Mutating a minibinder against a MIP18 family-like domain-containing protein

Target sequence: MSVLDWFNKDPTKESESLSQESTVEAVQDELEELVVAALKTVYDPEIPVNIYDLGLIYGLEIDYSIGHVNVAMTLTAPGCPVAQTFPGEVEKRIMEAPGVNSAKVELVWEPPWTRDRMSESAMLTLGML

Starting minibinder, 63 residues: SNEEKLEKLLELVGETYRILTEEEGMSAKEATRAILRAVAESPEDRKFYNGVVRAILEKAKNQ

Co-folded model of the target and the binder:
């Protein structure tokens, strides 16, 4: 029995209604959660906080249909050697998430990162609250 | 083979979806998320995640 029989109870062949939209939404939401979890495994080399909670992720776009992830991110200190290799490390970690086939991480410098971008959990971890 | 393992996984996914929606009253969204999470959390099955997603989306498109 193939997966194509899952929705055989639909009386029409054109069941592109709310069921399809709900299924697409579920796929999108779950993959986004997996990607965010992967980003939370990557830590800033100077501040002991993951890059997601530190507020370094400026843009996250996920094409769930092909498993492609685009990330725009920044760094707290762009003048160190890590900036040359860090995007590749983030790409590798994202690709370890199930459902991701490819990832592109781009460094952006505007707006400059400030401490106000940290999440509440990051501030608690650093003892700033 | 991986093709055989994926086919067997998809059969299990299909039966699980039916049970969750028809017997336990879950919505399509809830059942889909539960299934995808289970696949992602399984060390044996997680490499098939995209195959499962593709099958789910294709079925939903053709319904």
């Amino acid at each position: 029995m193939s997966v194509l029989d899952w929705f055989n109870k639909d009386p029409t062949k054109e069941s592109e209604s709310l069921s399809q939209e709900s299924t697409v939404e579920a796929v999108q939401d779950e993959l986004e959660e997996l990607v965010v979890a992967a980003l939370k495994t990557v830590y800033d080399p100077e501040i002991p906080v993951n890059i997601y909670d530190l507020g370094l992720i400026y843009g996250l776009e996920i094409d769930y249909s092909i498993g492609h992830v685009n990330v725009a991110m920044t760094l707290t200190a762009p003048g160190c050697p890590v900036a040359q290799t860090f995007p590749g490390e983030v790409e590798k970690r994202i690709m370890e998430a199930p459902g991701v086939n490819s990832a592109k991480v781009e460094l952006v410098w505007e707006p400059p990162w400030t401490r106000d971008r940290m999440s509440e959990s990051a501030m608690l971890t650093l003892g700033m609250l | 083979s991986n093709e055989e393992k994926l086919e067997k996984l998809l059969e299990l996914v299909g039966e699980t979806y039916r049970i969750l929606t028809e017997e336990e009253g879950m919505s399509a969204k809830e059942a889909t998320r539960a299934i995808l999470r289970a696949v992602a959390e399984s060390p044996e099955d997680r490499k098939f995640y995209n195959g499962v997603v593709r099958a789910i989306l294709e079925k939903a498109k053709n319904q």

The site on this MIP18 family-like domain-containing protein lay along an acidic helix and the loops beside it. The target helix offered charged side chains at E25, D29, E30 and E33, next to a nonpolar strip of V24, A26, V27 and L34. The loops added Y64, P98, G99 and N101.

The starting binder met this surface with its second and third helices. On helix 2, K29, R33 and R37 formed salt bridges with the target's acids, while T32, L36 and A40 followed the nonpolar strip. Binder R46, in the connecting loop, rested on target P98. On helix 3, Y49, N50, V53, L57 and A60 covered the target loops and more of the helix.

All structures and changes in binding described here were computed, and none was checked by experiment. Each trial was built on, and compared with, the best design up to that point, called the reference.

1. With A28Q, the predicted interaction was essentially undisturbed. Alanine on helix 2 had only grazed target S19 and T23. The longer glutamine hydrogen bonded to the backbone of S17 and S19 and lay against L18. The binder shifted, bringing its Y17 and K59 onto target L18 while its K29 left target S22. These new contacts brought no clear benefit, so the starting design remained the reference.

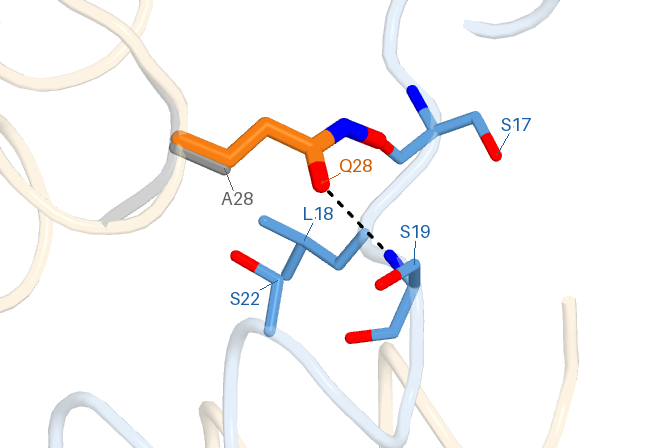
A28Q near target S17, L18, S19 and S22, with the old binder laid onto the new pose (old side chain gray, new one orange, target residues blue). Throughout, dashed lines are the polar contacts of just the one model drawn; the text counts only contacts that most of the models share.

2. N50L: predicted binding improved over the reference. Asparagine on helix 3 had touched target G99 and hydrogen bonded to N101. Leucine gave up that bond, kept G99 and reached I66 as the pose shifted. A moderately sized nonpolar side chain probably suited this spot between the target loops better than an amide did. N50L was carried forward.

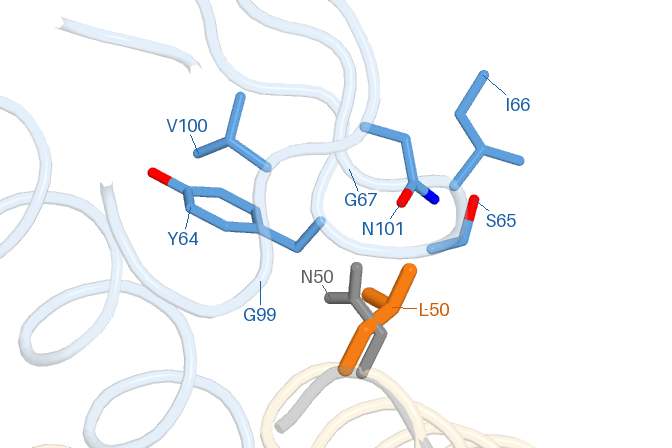
N50L among target Y64 to G67 and G99 to N101.

3. For R37M with A55L, the direction of predicted binding was steeply downward. Binder R37 had formed salt bridges with target E30 and E33, while A55 on helix 3 had only brushed target V3 and L4. The variant could not be placed reliably, so its contacts were unknown. Losing the positive charge was a plausible cause, though the larger residue at 55 may also have interfered. Neither mutation was kept.

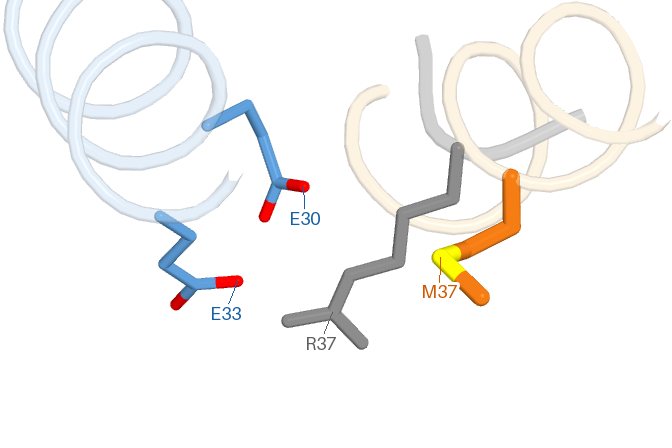
R37M beside target E30 and E33, with the variant laid onto the reference pose.

4. Due to L36W and K59R, the modelled interaction was severely undermined. Binder L36 had sat mid-interface against target V27 and E30, and K59 on helix 3 had touched F7 and hydrogen bonded to N8. No dependable binding mode emerged, and the pair was dropped. Tryptophan may have been too large for the space between the helices, but the milder change to arginine was not tested separately.

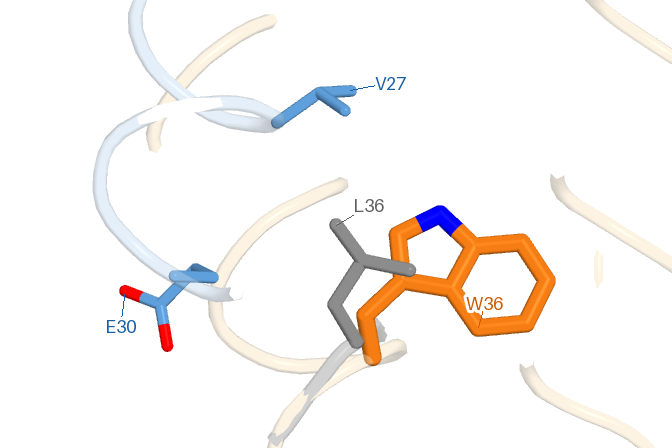
L36W at target V27 and E30, overlaid on the reference pose.

5. I35L with L36D: predicted binding deteriorated sharply versus the reference. These helix 2 neighbors had contacted target W6 (from I35) and V27 and E30 (from L36). The variant's position was too uncertain to read new contacts. Leucine preserved the nonpolar character of 35, whereas aspartate would have put a negative charge against a valine and a glutamate. That made L36D the likelier cause, and both were discarded.

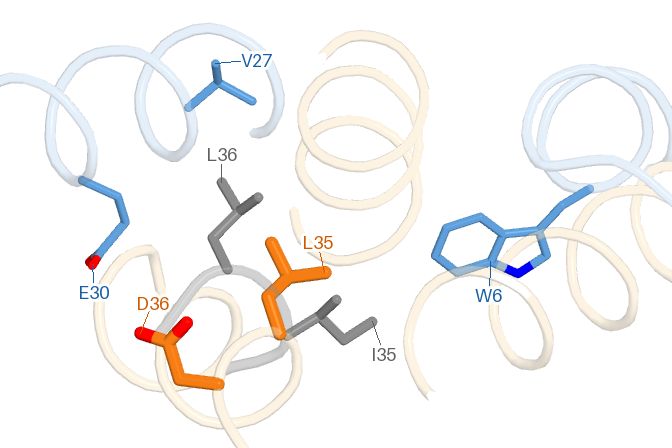
L36D and I35L with target W6, V27 and E30, overlaid on the reference pose.

6. R33N with I35N sent predicted binding far downward. Binder R33 had lain across target A26 and E30 and paired with the charges of E30 and E33, while I35 had leaned on W6. There was no trustworthy pose to inspect afterward. Short, neutral asparagine could supply neither a salt bridge nor isoleucine's nonpolar surface, so either loss might have mattered. The reference stood.

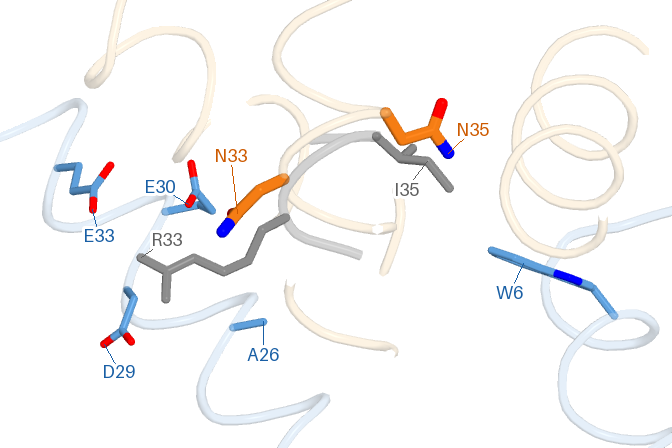
R33N and I35N near target W6, A26, D29, E30 and E33, overlaid on the reference pose.

7. Due to L50F and R54K, the predicted interaction was undermined. Binder L50 had touched target I66 and G99, whereas phenylalanine lay against S65 and I66 and let go of G99. Binder R54 had skimmed target S65 and N101, and lysine found no lasting partner. The ring may have fitted between the loops less well than leucine, though its effect could not be separated from that of R54K. Neither was retained.

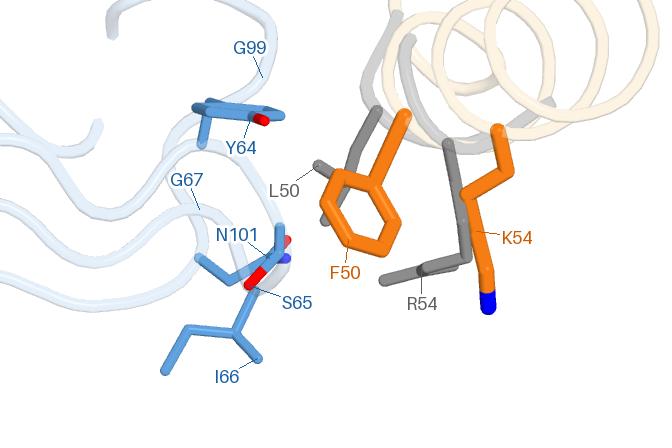
L50F and R54K beside target Y64 to G67, G99 and N101.

8. A40Y with I56L: computed binding deteriorated greatly versus the reference. A40 on helix 2 had nestled against target L34 and P98, and I56 on helix 3 against F7 and V27. The variant found no convincing placement and was set aside. Tyrosine probably crowded a space suited to a methyl group, although the altered branching at 56 could have contributed.

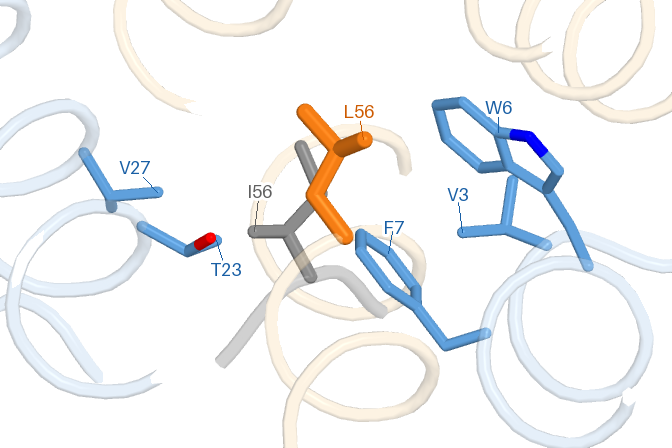
I56L among target V3, W6, F7, T23 and V27, overlaid on the reference pose.

9. For E7K with K59E, the direction of predicted binding was upward. Binder position 7, on helix 1, had no persistent target contact before or after, and E59 gave up the lysine's contacts with target F7 and N8. As the pose shifted, binder Y17 gained a hydrogen bond to target T23, while binder R33, L50 and L57 lost contact with target A26, I66 and V27, respectively. The contacts did not readily explain the gain. Both mutations joined N50L in the reference.

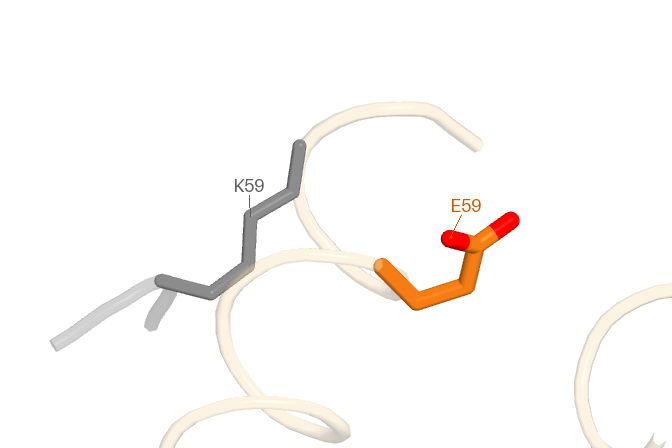
K59E with the old binder laid onto the new pose and no target residue near enough to draw.

10. Due to A28Q and G51A, the modelled interaction was reinforced. Where A28 had only grazed target S19, S22 and T23, glutamine rested on S19 and hydrogen bonded to T23. Binder Y17 lost its own bond to T23, and binder K61 gained a backbone hydrogen bond with target Q20. Position 51 stayed out of regular contact, but alanine may have steadied helix 3, since it favors helices more than glycine does. A28Q alone had made little difference in trial 1, so the gain could have come from G51A, the changed background or the combination. Both were carried forward.

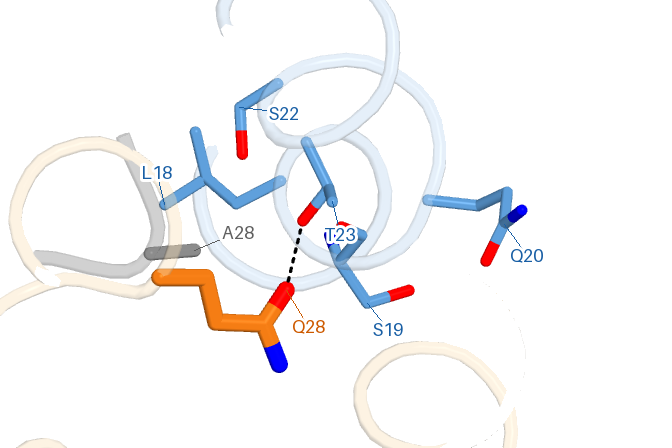
A28Q beside target L18, S19, Q20, S22 and T23.

11. L36I with L57Y: predicted binding fell far below that of the reference. Binder L36 had contacted target V27 and E30, and L57 had fitted among T23, V24 and Y64. No reliable complex was obtained. Isoleucine branches closer to the backbone and tyrosine adds bulk and a hydroxyl, so either could have spoiled a close fit. Both leucines stayed.

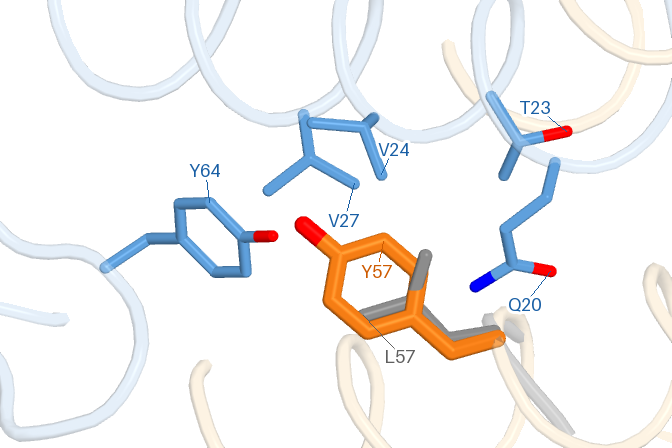
L57Y near target Q20, T23, V24, V27 and Y64, overlaid on the reference pose.

12. Y49F with A60Y moved predicted binding sharply downward. Phenylalanine kept the tyrosine's contacts with target L34, P98 and G99 and added L31. Binder A60 had sat against target T23, but Y60 only skimmed S19, Q20 and T23. The binder shifted, its Q28 hydrogen bond moved from target T23 to S19, and its K61 lost the bond with Q20, although its K29 gained a salt bridge to D29. Bulk at 60 may have pried that end of helix 3 away, but the missing hydroxyl at 49 could not be excluded as a cause. The pair was dropped.

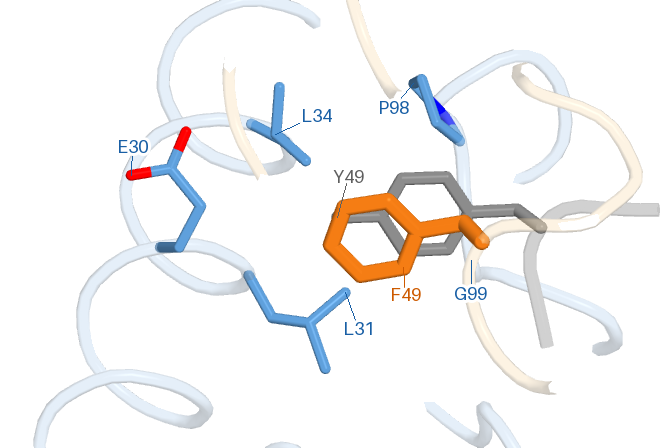
Y49F among target E30, L31, L34, P98 and G99.

13. Due to Y49Q alone, the predicted interaction was badly undermined. The tyrosine on helix 3 had spanned target L34, P98 and G99, where helix and loop met. With glutamine, the binder had no well-defined position on the target. A flexible polar side chain apparently could not replace the ring's broad surface, and Y49 was retained.

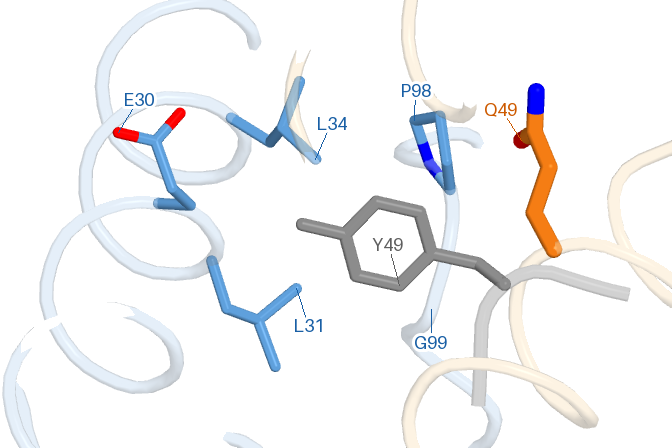
Y49Q near target E30, L31, L34, P98 and G99, overlaid on the reference pose.

14. L50P: modelled binding deteriorated heavily versus the reference. Leucine had rested on target G99, which proline hardly reached, and binder K61 lost its backbone hydrogen bond with target Q20. Proline lacks the amide hydrogen used in helical bonding, so it may have distorted helix 3 as well as reducing contact. L50 stayed.

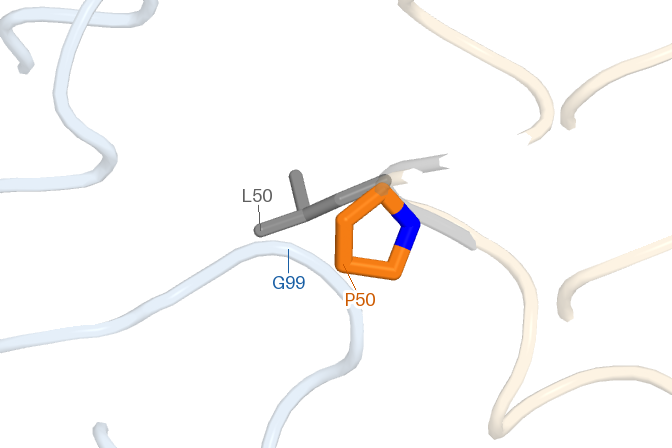
L50P beside target G99, with the old binder laid onto the new pose.

15. For Y49S, the direction of predicted binding was steeply downward. Serine removed the ring that had covered target L34, P98 and G99, and no credible pose remained. Together with Y49Q, this suggested that the patch needed a large, mostly nonpolar surface, which a hydroxyl on a short side chain could not provide. The reference was unchanged.

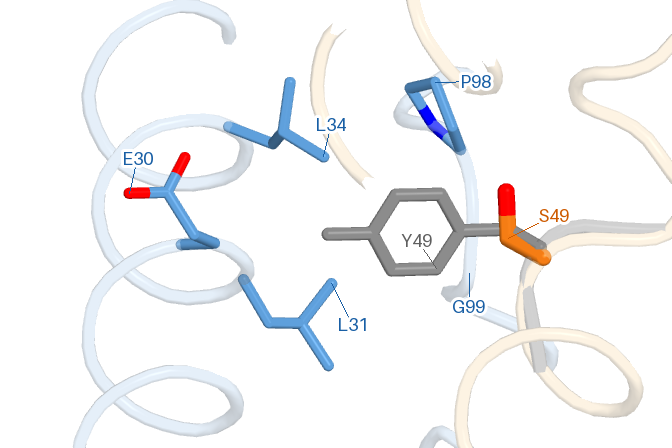
Y49S near target E30, L31, L34, P98 and G99, overlaid on the reference pose.

16. Due to R33N and K61S, the computed interaction was greatly weakened. Binder R33 had formed a salt bridge with target E30, and K61 a backbone hydrogen bond with Q20. The variant could not be positioned with any certainty and was discarded. Serine could in principle have kept a backbone bond, and R33N had also featured in the large drop in trial 6. The lost arginine was therefore the stronger suspect, although R33N was never tried alone.

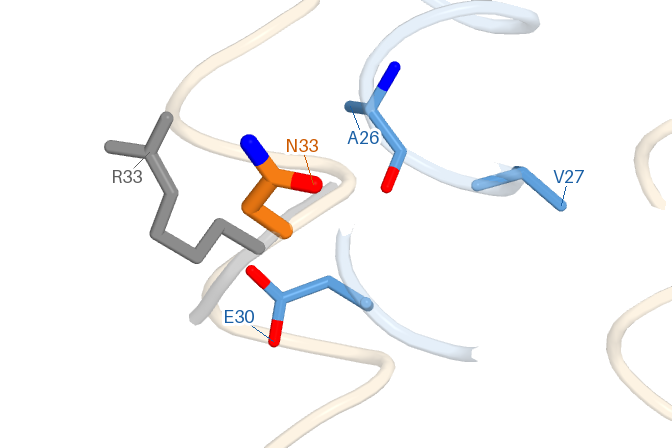
R33N beside target A26, V27 and E30, overlaid on the reference pose.

The best design overall came from trial 10 and carried E7K, A28Q, N50L, G51A and K59E. It was predicted to bind far better than the starting design, and its interface was modelled with confidence.

Final sequence: SNEEKLKKLLELVGETYRILTEEEGMSQKEATRAILRAVAESPEDRKFYLAVVRAILEEAKNQ

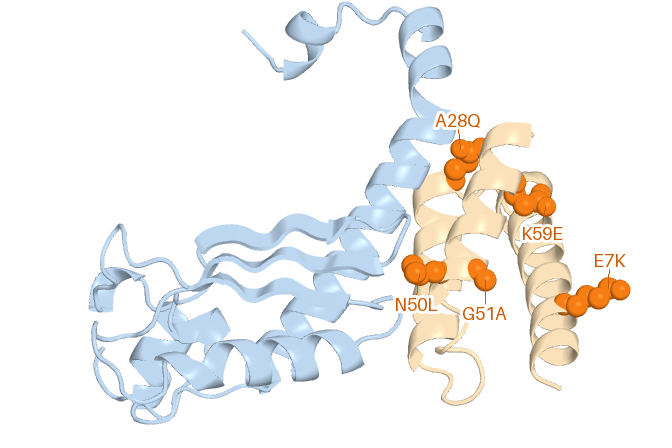
The whole final complex, with the target pale blue, the binder pale orange and side chains that differ from the start as orange spheres.

For this target, the predictions favored long, positive side chains along binder helix 2, with K29 facing target E25, R33 facing E30, and R37 facing E30 and E33. Beside these they favored a closely fitted, largely nonpolar face, with L36, V53 and L57 over target V24, V27 and Y64, T32 against T23 and A26, and small alanines at 40 and 60. Support for these positions came from contacts or paired mutations, so their individual roles remained inferences. Likewise, Q28 near target T23 helped only in company with A51, and K7 and E59 were favored only as a pair, with no steady contact of their own.

The clearest preferences came from single mutations near target P98 and G99: tyrosine over glutamine or serine at binder position 49, and leucine over asparagine or proline at 50. The predictions thus argued against removing the ring at 49 or putting proline at 50. More tentatively, they also disfavored neutralizing R33 or R37, changing the size, shape or charge of L36, and placing large aromatics at 40, 50, 57 or 60.